Side-chain changes in a minibinder against a four helix bundle protein

The target was a four helix bundle protein from Bacteroidota.

Target sequence: MFDFEKLHVYSRTKEYNKKVTDLISISNYNRTTKDQLRRASLSILLNIAEGSGRFTNPDRRKFYIISRGSIFECIAIFDYLHYINQLDKVQFDLFYKELEEISKMLYTMIKRLS

Starting minibinder sequence: SRPVTEDDIRRRVDELSAELSREFGVPLAEVQRAAQPRLEALLDTLEDGLLTDIRLFDQFFAEWQGVQRAQVAERAAQ

Folding the sequences together gives this model.
Amino acid sequence: MFDFEKLHVYSRTKEYNKKVTDLISISNYNRTTKDQLRRASLSILLNIAEGSGRFTNPDRRKFYIISRGSIFECIAIFDYLHYINQLDKVQFDLFYKELEEISKMLYTMIKRLS
Amino acid sequence: SRPVTEDDIRRRVDELSAELSREFGVPLAEVQRAAQPRLEALLDTLEDGLLTDIRLFDQFFAEWQGVQRAQVAERAAQ
Repeated sequence: MFDFEKLHVYSRTKEYNKKVTDLISISNYNRTTKDQLRRASLSILLNIAEGSGRFTNPDRRKFYIISRGSIFECIAIFDYLHYINQLDKVQFDLFYKELEEISKMLYTMIKRLS
Repeated sequence: SRPVTEDDIRRRVDELSAELSREFGVPLAEVQRAAQPRLEALLDTLEDGLLTDIRLFDQFFAEWQGVQRAQVAERAAQ
């Protein structure tokens, strides 16, 4: 078992990604939107894993910061989908809350590495 | 687009590692060791059904090539 697999933030981000996969599978979003959302969402997870495998604190912090940037990208995509009535308020609020919690976990980790 | 497989991922990582080892003169085992965390994360995302599309894999692999190349080049300069 790799170190990143033991991280609560990694497991939470996997749960988020599974929900995005479910959303996309039932959506009629255009291909570009689906691709952007999948990329941004999976990027959160992969950068957490990358950071956890780095040896120095500056390297680890760099990847966790990149991961938080991907969270903000996901929120922007969900906000737009909600604005154009392609994501209802209940689903938007659920995704927003999940991403906010992951972002707070990453923020704490980044501060500890500063 | 077709499904990505574990063999796809392993083959692409192995090919890149061999290429970078030859290009920069860094021992292959060292390049492979440096690649291990990303390889395992990619395999984990595949196992969980999160990385099924070859187009998505190609995107992440292209991004990773640049990061890995820079890492190997830095190692070689030491």

All structures and binding effects described here were predicted by computation, and none was measured.

The first candidate, Q36W/L51Q, ranked worse than the starting design. It placed a large aromatic ring on binder helix 2 and made a hydrophobic loop residue polar. Neither design could be placed reliably on the target, so no contact explained the result, and the start remained the current lead.

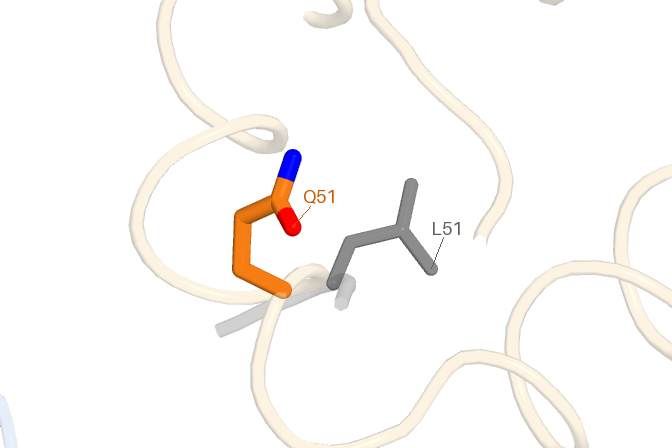
L51Q, with the old binder laid onto the new pose, the old side chain gray and the new one orange; target residues, blue in close-ups, are too distant to appear. These views use one predicted model apiece and draw its polar contacts as dashes; some don't hold up in repeat predictions, and the text doesn't count them.

A41F/D44A was computed to be unfavorable. The pair made helix 2 more hydrophobic, adding a ring and removing a carboxylate, but the binder's position stayed uncertain.

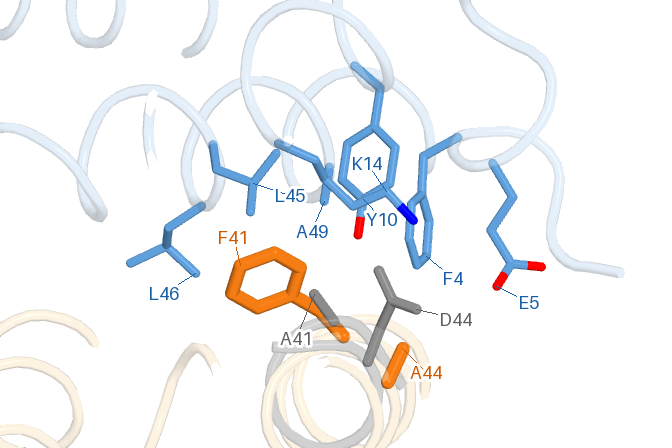
A41F/D44A with target Phe4, Glu5, Tyr10, Lys14, Leu45, Leu46 and Ala49.

L50E also ranked below the current lead. It exchanged a loop leucine for a charged side chain, which is more costly to bury, although without a dependable model of the complex the cause could not be traced.

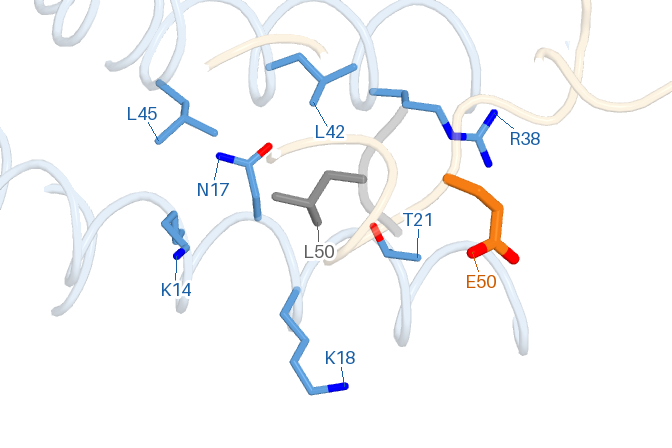
L50E among target Lys14, Asn17, Lys18, Arg38 and Leu42.

D44G was predicted to destabilize the complex, and again no reliable binding mode emerged. Glycine removed a negative charge but also tends to loosen helices, so the result said little about the charge itself.

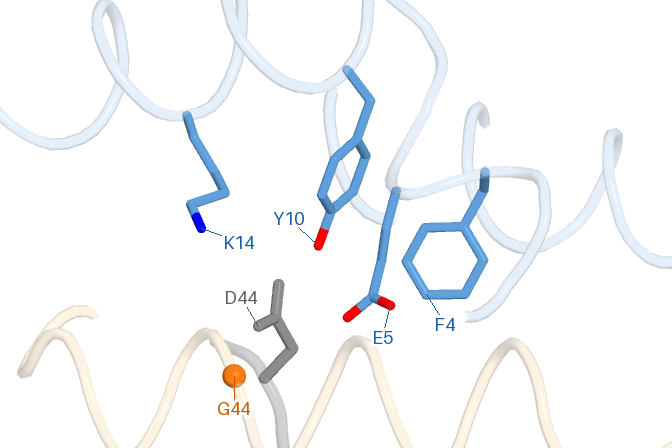
D44G beside target Phe4, Glu5, Tyr10 and Lys14.

D44K/R55E ranked far better and became the current lead. The binder now took up a well-defined position, in which its Lys44 lay against target Phe4 and Glu5 and formed a salt bridge with that glutamate, despite the nearby positive charge of target Lys14. An aspartate in the same place would probably have been repelled by Glu5. Binder Glu55, on helix 3, made no consistent target contact in this model. The contacts thus pointed toward position 44, but the two charge reversals came together and neither could be credited alone.

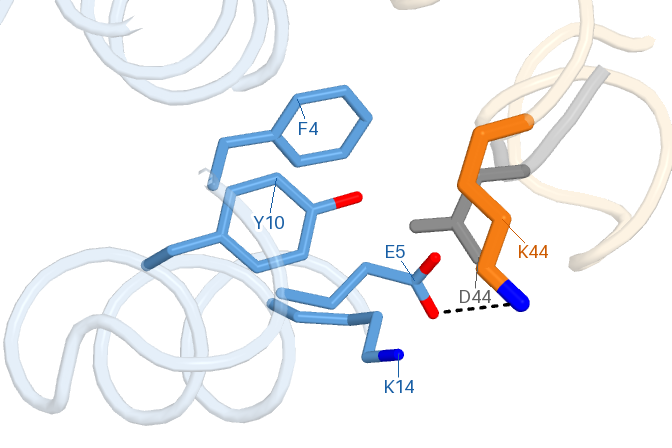
D44K beside target Phe4, Glu5, Tyr10 and Lys14.

K44Q/D48E was computed to be strongly unfavorable. In the current lead, binder Lys44 and Asp48 sat one helical turn apart and paired with target Glu5 and Lys14, respectively. Glutamine removed the first charge, glutamate lengthened the reach of the second, and the binder no longer had a reliable placement. Disturbing this matched pair of salt bridges was a plausible cause.

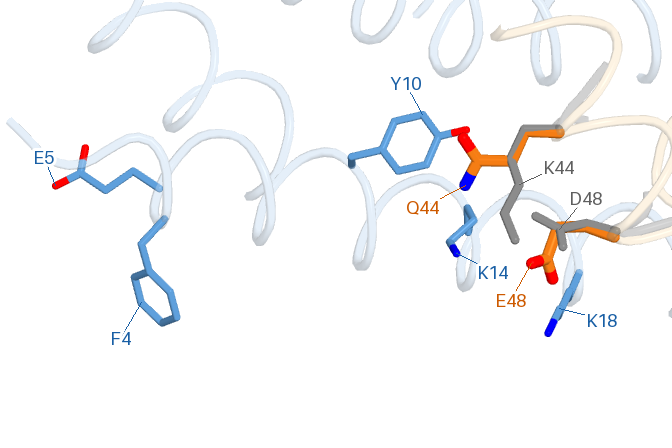
K44Q/D48E with target Phe4, Glu5, Tyr10, Lys14 and Lys18.

D48Y/Q68W ranked far worse than the current lead. Tyrosine could not reproduce the salt bridge from binder Asp48 to target Lys14, while tryptophan added bulk on helix 3, where Gln68 had only grazed target Arg54. The binding mode became uncertain, and either the lost charge or the added rings could have been responsible.

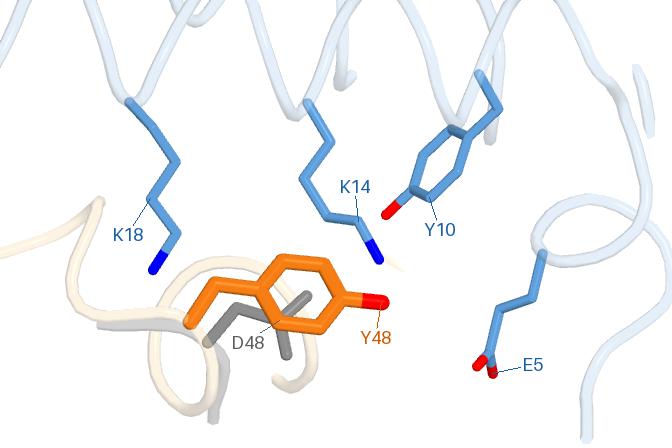
D48Y near target Glu5, Tyr10, Lys14 and Lys18.

K44H/D48E was predicted to destabilize the complex greatly, and it too left the binder without a defined position. Histidine is shorter than lysine and mostly uncharged at neutral pH, making it a less suitable partner for target Glu5. Because this candidate shared D48E with the earlier glutamine variant, however, the longer acid opposite target Lys14 could equally have accounted for both results.

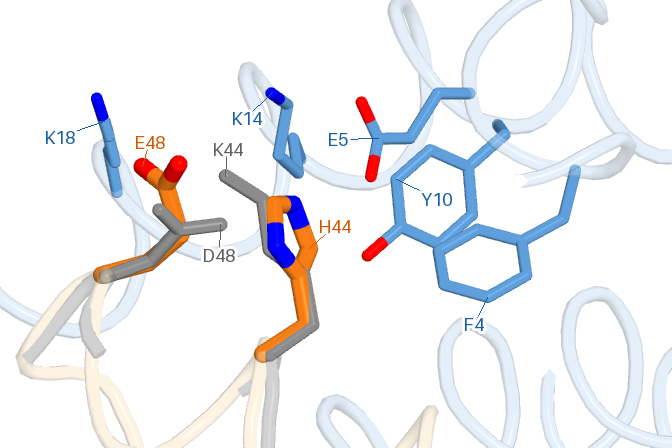
K44H/D48E with target Phe4, Glu5, Tyr10, Lys14 and Lys18.

The next candidate, A34L/V67P, ranked far worse. Binder residue 34 kept its backbone hydrogen bond to target Arg54, and Pro67 rested on target Phe63 as valine had. Elsewhere, binder Thr45 shifted from target Leu42 to Leu46, binder Ala41 met target Ala49, and binder Glu55 gained a salt bridge to target Arg31. These contacts did not explain the loss. A likelier cause was strain in helix 3, since proline lacks the amide hydrogen needed for helical hydrogen bonding.

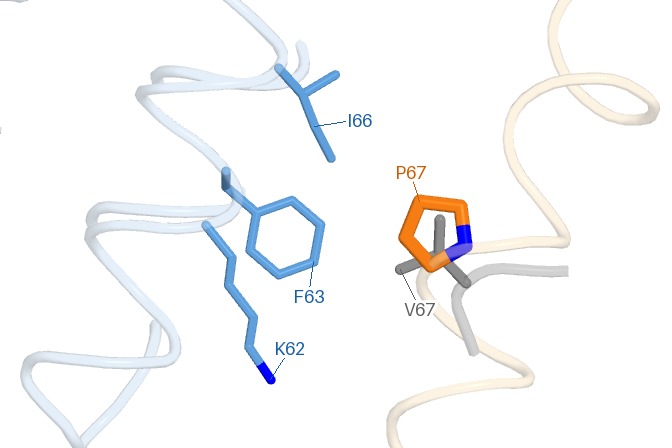
V67P facing target Lys62, Phe63 and Ile66.

A34L alone was computed to be about neutral and was not carried forward. The hydrogen bond to target Arg54 persisted, as expected of an interaction made by the binder's backbone. This result implicated V67P in the preceding loss.

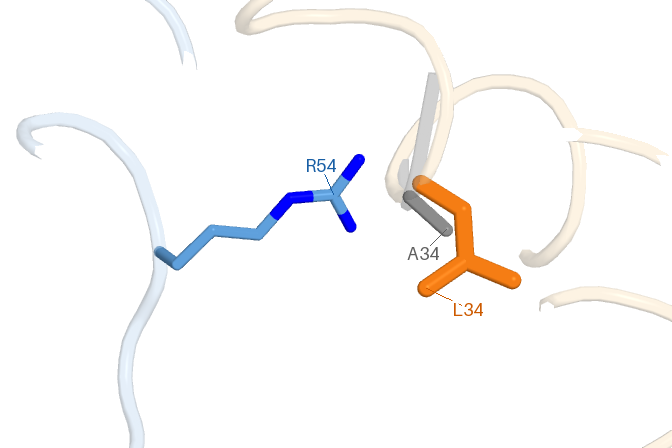
A34L beside target Arg54.

E40A/L42A was computed to be highly unfavorable. On binder helix 2, Glu40 had lain against target Phe2, and Leu42 against target Leu46. With both trimmed to methyl groups, the complex could no longer be modelled with confidence. Lost packing was a reasonable explanation, as even glutamate offers a nonpolar stem to an aromatic ring, but the two effects were not separated.

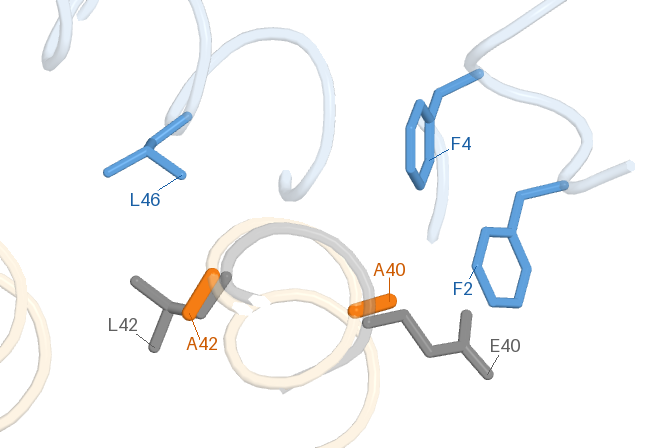
E40A/L42A laid onto the earlier design's pose, with target Phe2, Phe4 and Leu46.

L56W/F60Y ranked worse than the current lead. Binder Leu56 had touched target Arg38 and Arg39, whereas tryptophan reached only Arg38. Binder Phe60 had covered target Arg39, Leu42, Ser43 and Leu46, whereas tyrosine retained only Leu46. Both helix 3 side chains grew yet lost partners, suggesting that this surface had little room for added bulk or a hydroxyl group.

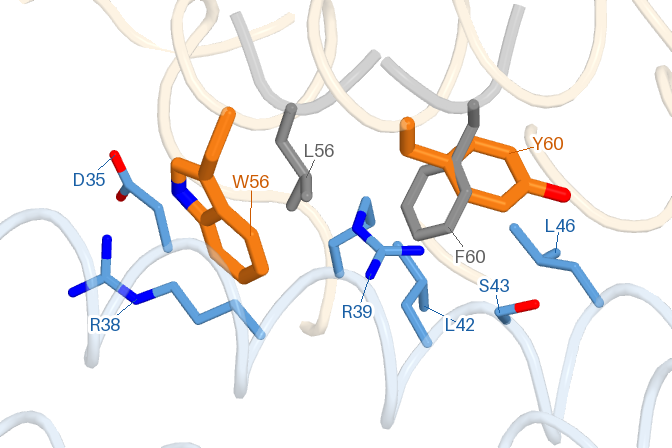
L56W/F60Y facing target Asp35, Arg38, Arg39, Leu42, Ser43 and Leu46.

L42F/T45A was predicted to stabilize the complex substantially, and both mutations joined the current lead. Binder Phe42 packed against target Leu46, as the leucine before it had. Binder Thr45 had rested on target Leu42, while Ala45 only brushed that residue and Leu46. The ring may have covered this hydrophobic patch better, and alanine, which favors helices more than threonine does, also removed a hydroxyl from beside it. The contacts changed too little to show which mattered more.

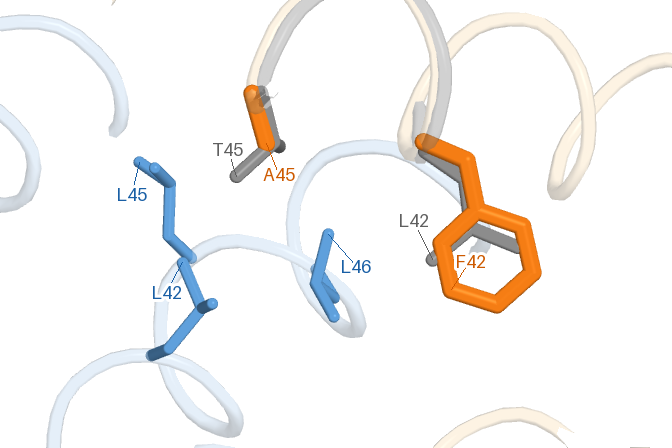
L42F/T45A opposite target Leu42, Leu45 and Leu46.

F60V was computed to be favorable and was carried forward. Valine gave up the contact with target Ser43 but kept those with Arg39, Leu42 and Leu46. Elsewhere, binder Ala34 regained its backbone hydrogen bond to target Arg54, binder Arg38 met target Leu46, and binder Leu50 met target Lys14, while binder Lys44 lost touch with target Phe2. The smaller side chain may have let the binder settle more closely, consistent with the poorer rank of the candidate containing Tyr60.

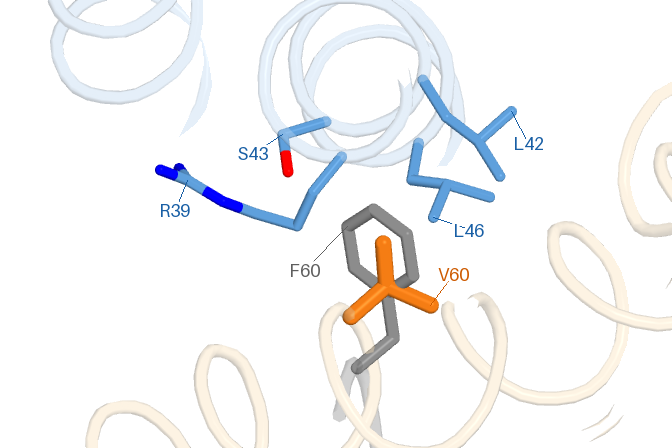
F60V facing target Arg39, Leu42, Ser43 and Leu46.

K44R left the ranking essentially unchanged, and lysine was retained. Arginine lost the packing against target Phe4 and Glu5, along with the salt bridge, and lay near the like charge of target Lys14. The contacts did not explain this tolerance. Possibly a positive charge in the region mattered more than one particular ion pair.

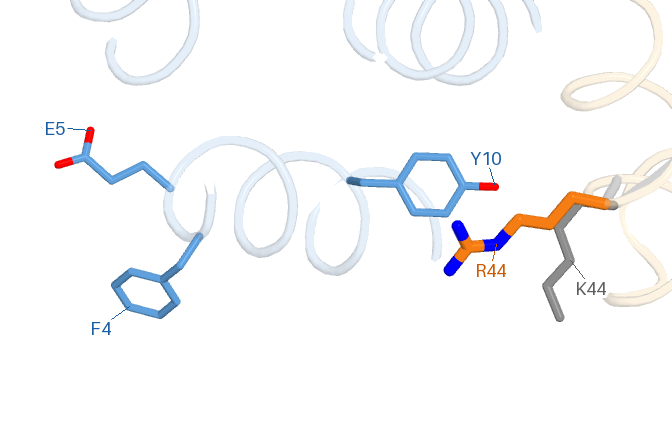
K44R beside target Phe4, Glu5 and Tyr10.

D48E/Q59E ranked far worse. In the current lead, binder Asp48 paired with target Lys14, and binder Gln59 lay along target Arg39. In the candidate, Glu48 instead engaged target Arg68 and Tyr107, and Glu59 paired with target Lys62. The binder's loop leucines, 50 and 51, lost their contacts with target Lys14, Asn17 and Leu42. The binder had evidently moved to another surface, where new salt bridges did not compensate. Every candidate containing D48E had ranked far worse, although none tested it alone.

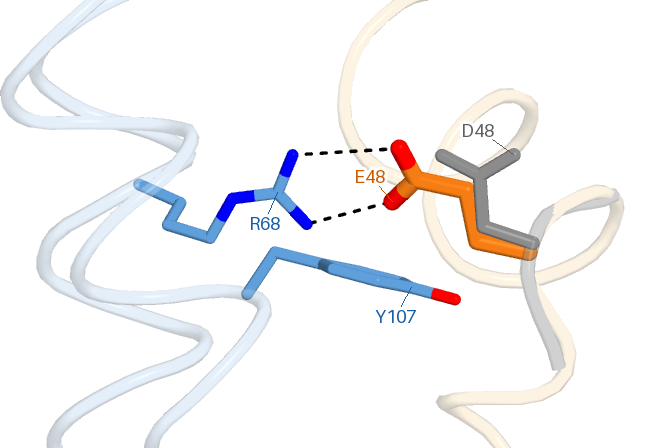
D48E, with the old binder laid onto the new pose, near target Arg68 and Tyr107.

A45G was predicted to destabilize the complex severely. Binder Ala45 had made only glancing contact with target Leu42 and Leu46, and glycine kept no steady contact. So small a change in packing seemed insufficient for so large a penalty, and the flexibility of glycine probably weakened helix 2 as well.

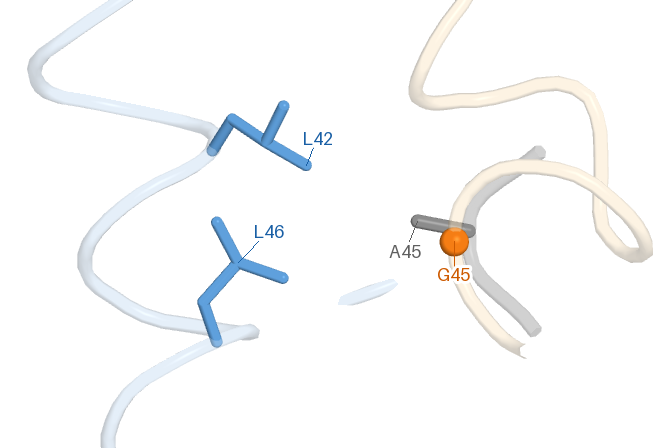
A45G opposite target Leu42 and Leu46.

Q71Y ranked about level with the current lead and was not kept. On helix 3, Gln71 had hydrogen bonded to target Arg54 and packed against Lys62 and Phe63. Tyrosine only skimmed target Arg54, Asp59 and Lys62, which suggested that the glutamine's contacts were dispensable.

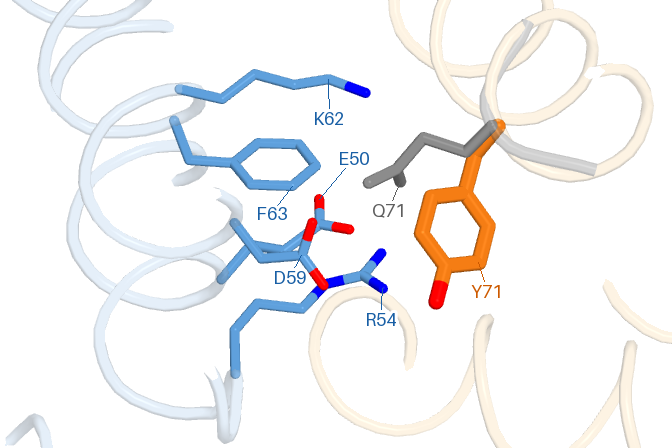
Q71Y among target Glu50, Arg54, Asp59, Lys62 and Phe63.

R38L/Q71K was computed to be very unfavorable. From helix 2, binder Arg38 had packed against target Leu46 and Glu50, donated a hydrogen bond to Asn47 and formed a salt bridge with Glu50. Leucine kept only the packing against Glu50, leaving a nonpolar group beside a carboxylate. Binder Lys71 exchanged the glutamine's contacts for a salt bridge to target Asp59. Since position 71 had tolerated tyrosine, loss of the arginine was the likelier cause, though R38L was not isolated.

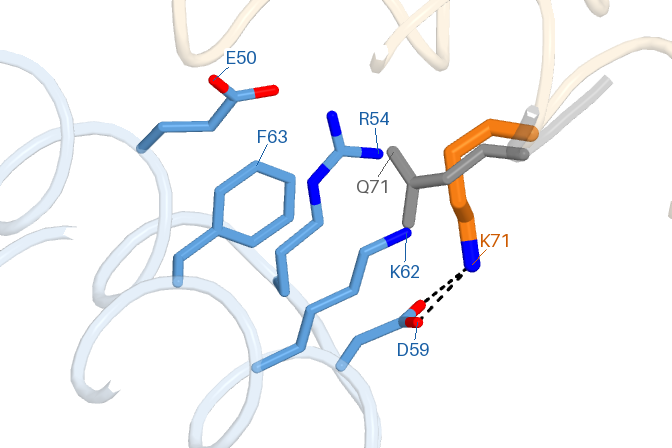
Q71K among target Glu50, Arg54, Asp59, Lys62 and Phe63.

The best design overall carried L42F/D44K/T45A/R55E/F60V. It ranked far better than the start and had a confidently predicted interface.

Final sequence: SRPVTEDDIRRRVDELSAELSREFGVPLAEVQRAAQPRLEAFLKALEDGLLTDIELFDQVFAEWQGVQRAQVAERAAQ

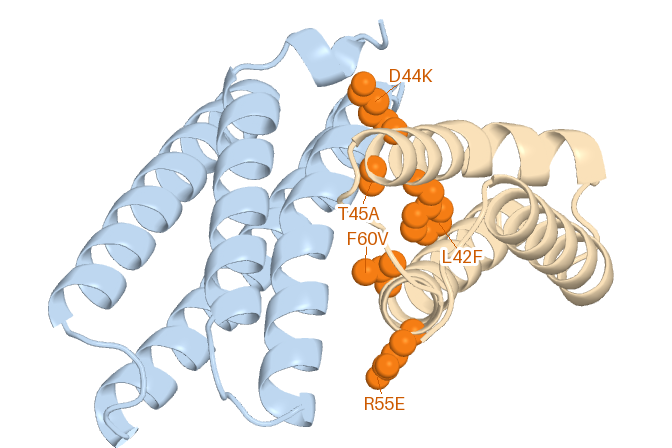
The final complex, with the target pale blue, the binder pale orange and the side chains that differ from the start as orange spheres.

For this target, the predictions favored a closely fitted hydrophobic center over target Leu42 and Leu46. The binder supplied it with an aromatic ring at 42 together with alanine at 45, a compact valine at 60, and leucines at 51 and 56. Further packing came from binder Glu40 on target Phe2, binder Leu50 on target Lys14 and Asn17, and binder Val67 on target Phe63 and Ile66.

Around that center, the predictions favored complementary charges on the binder: lysine or arginine at 44 near target Glu5, aspartate at 48 for target Lys14, and arginine at 38 for target Glu50 and Asn47. In the final model, binder Asp53, Glu55 and Glu63 also paired with target Arg38, Arg31 and Arg39, respectively, though none was tested singly. Binder positions 34 and 71 tolerated leucine and tyrosine without gain. The predictions argued against glycine at 45 and, on the less direct evidence of paired mutations, against proline in helix 3, larger rings at 56 and 60, trimming 40 and 42 to alanine, and replacing binder Arg38 or Asp48, even by a change as modest as aspartate to glutamate.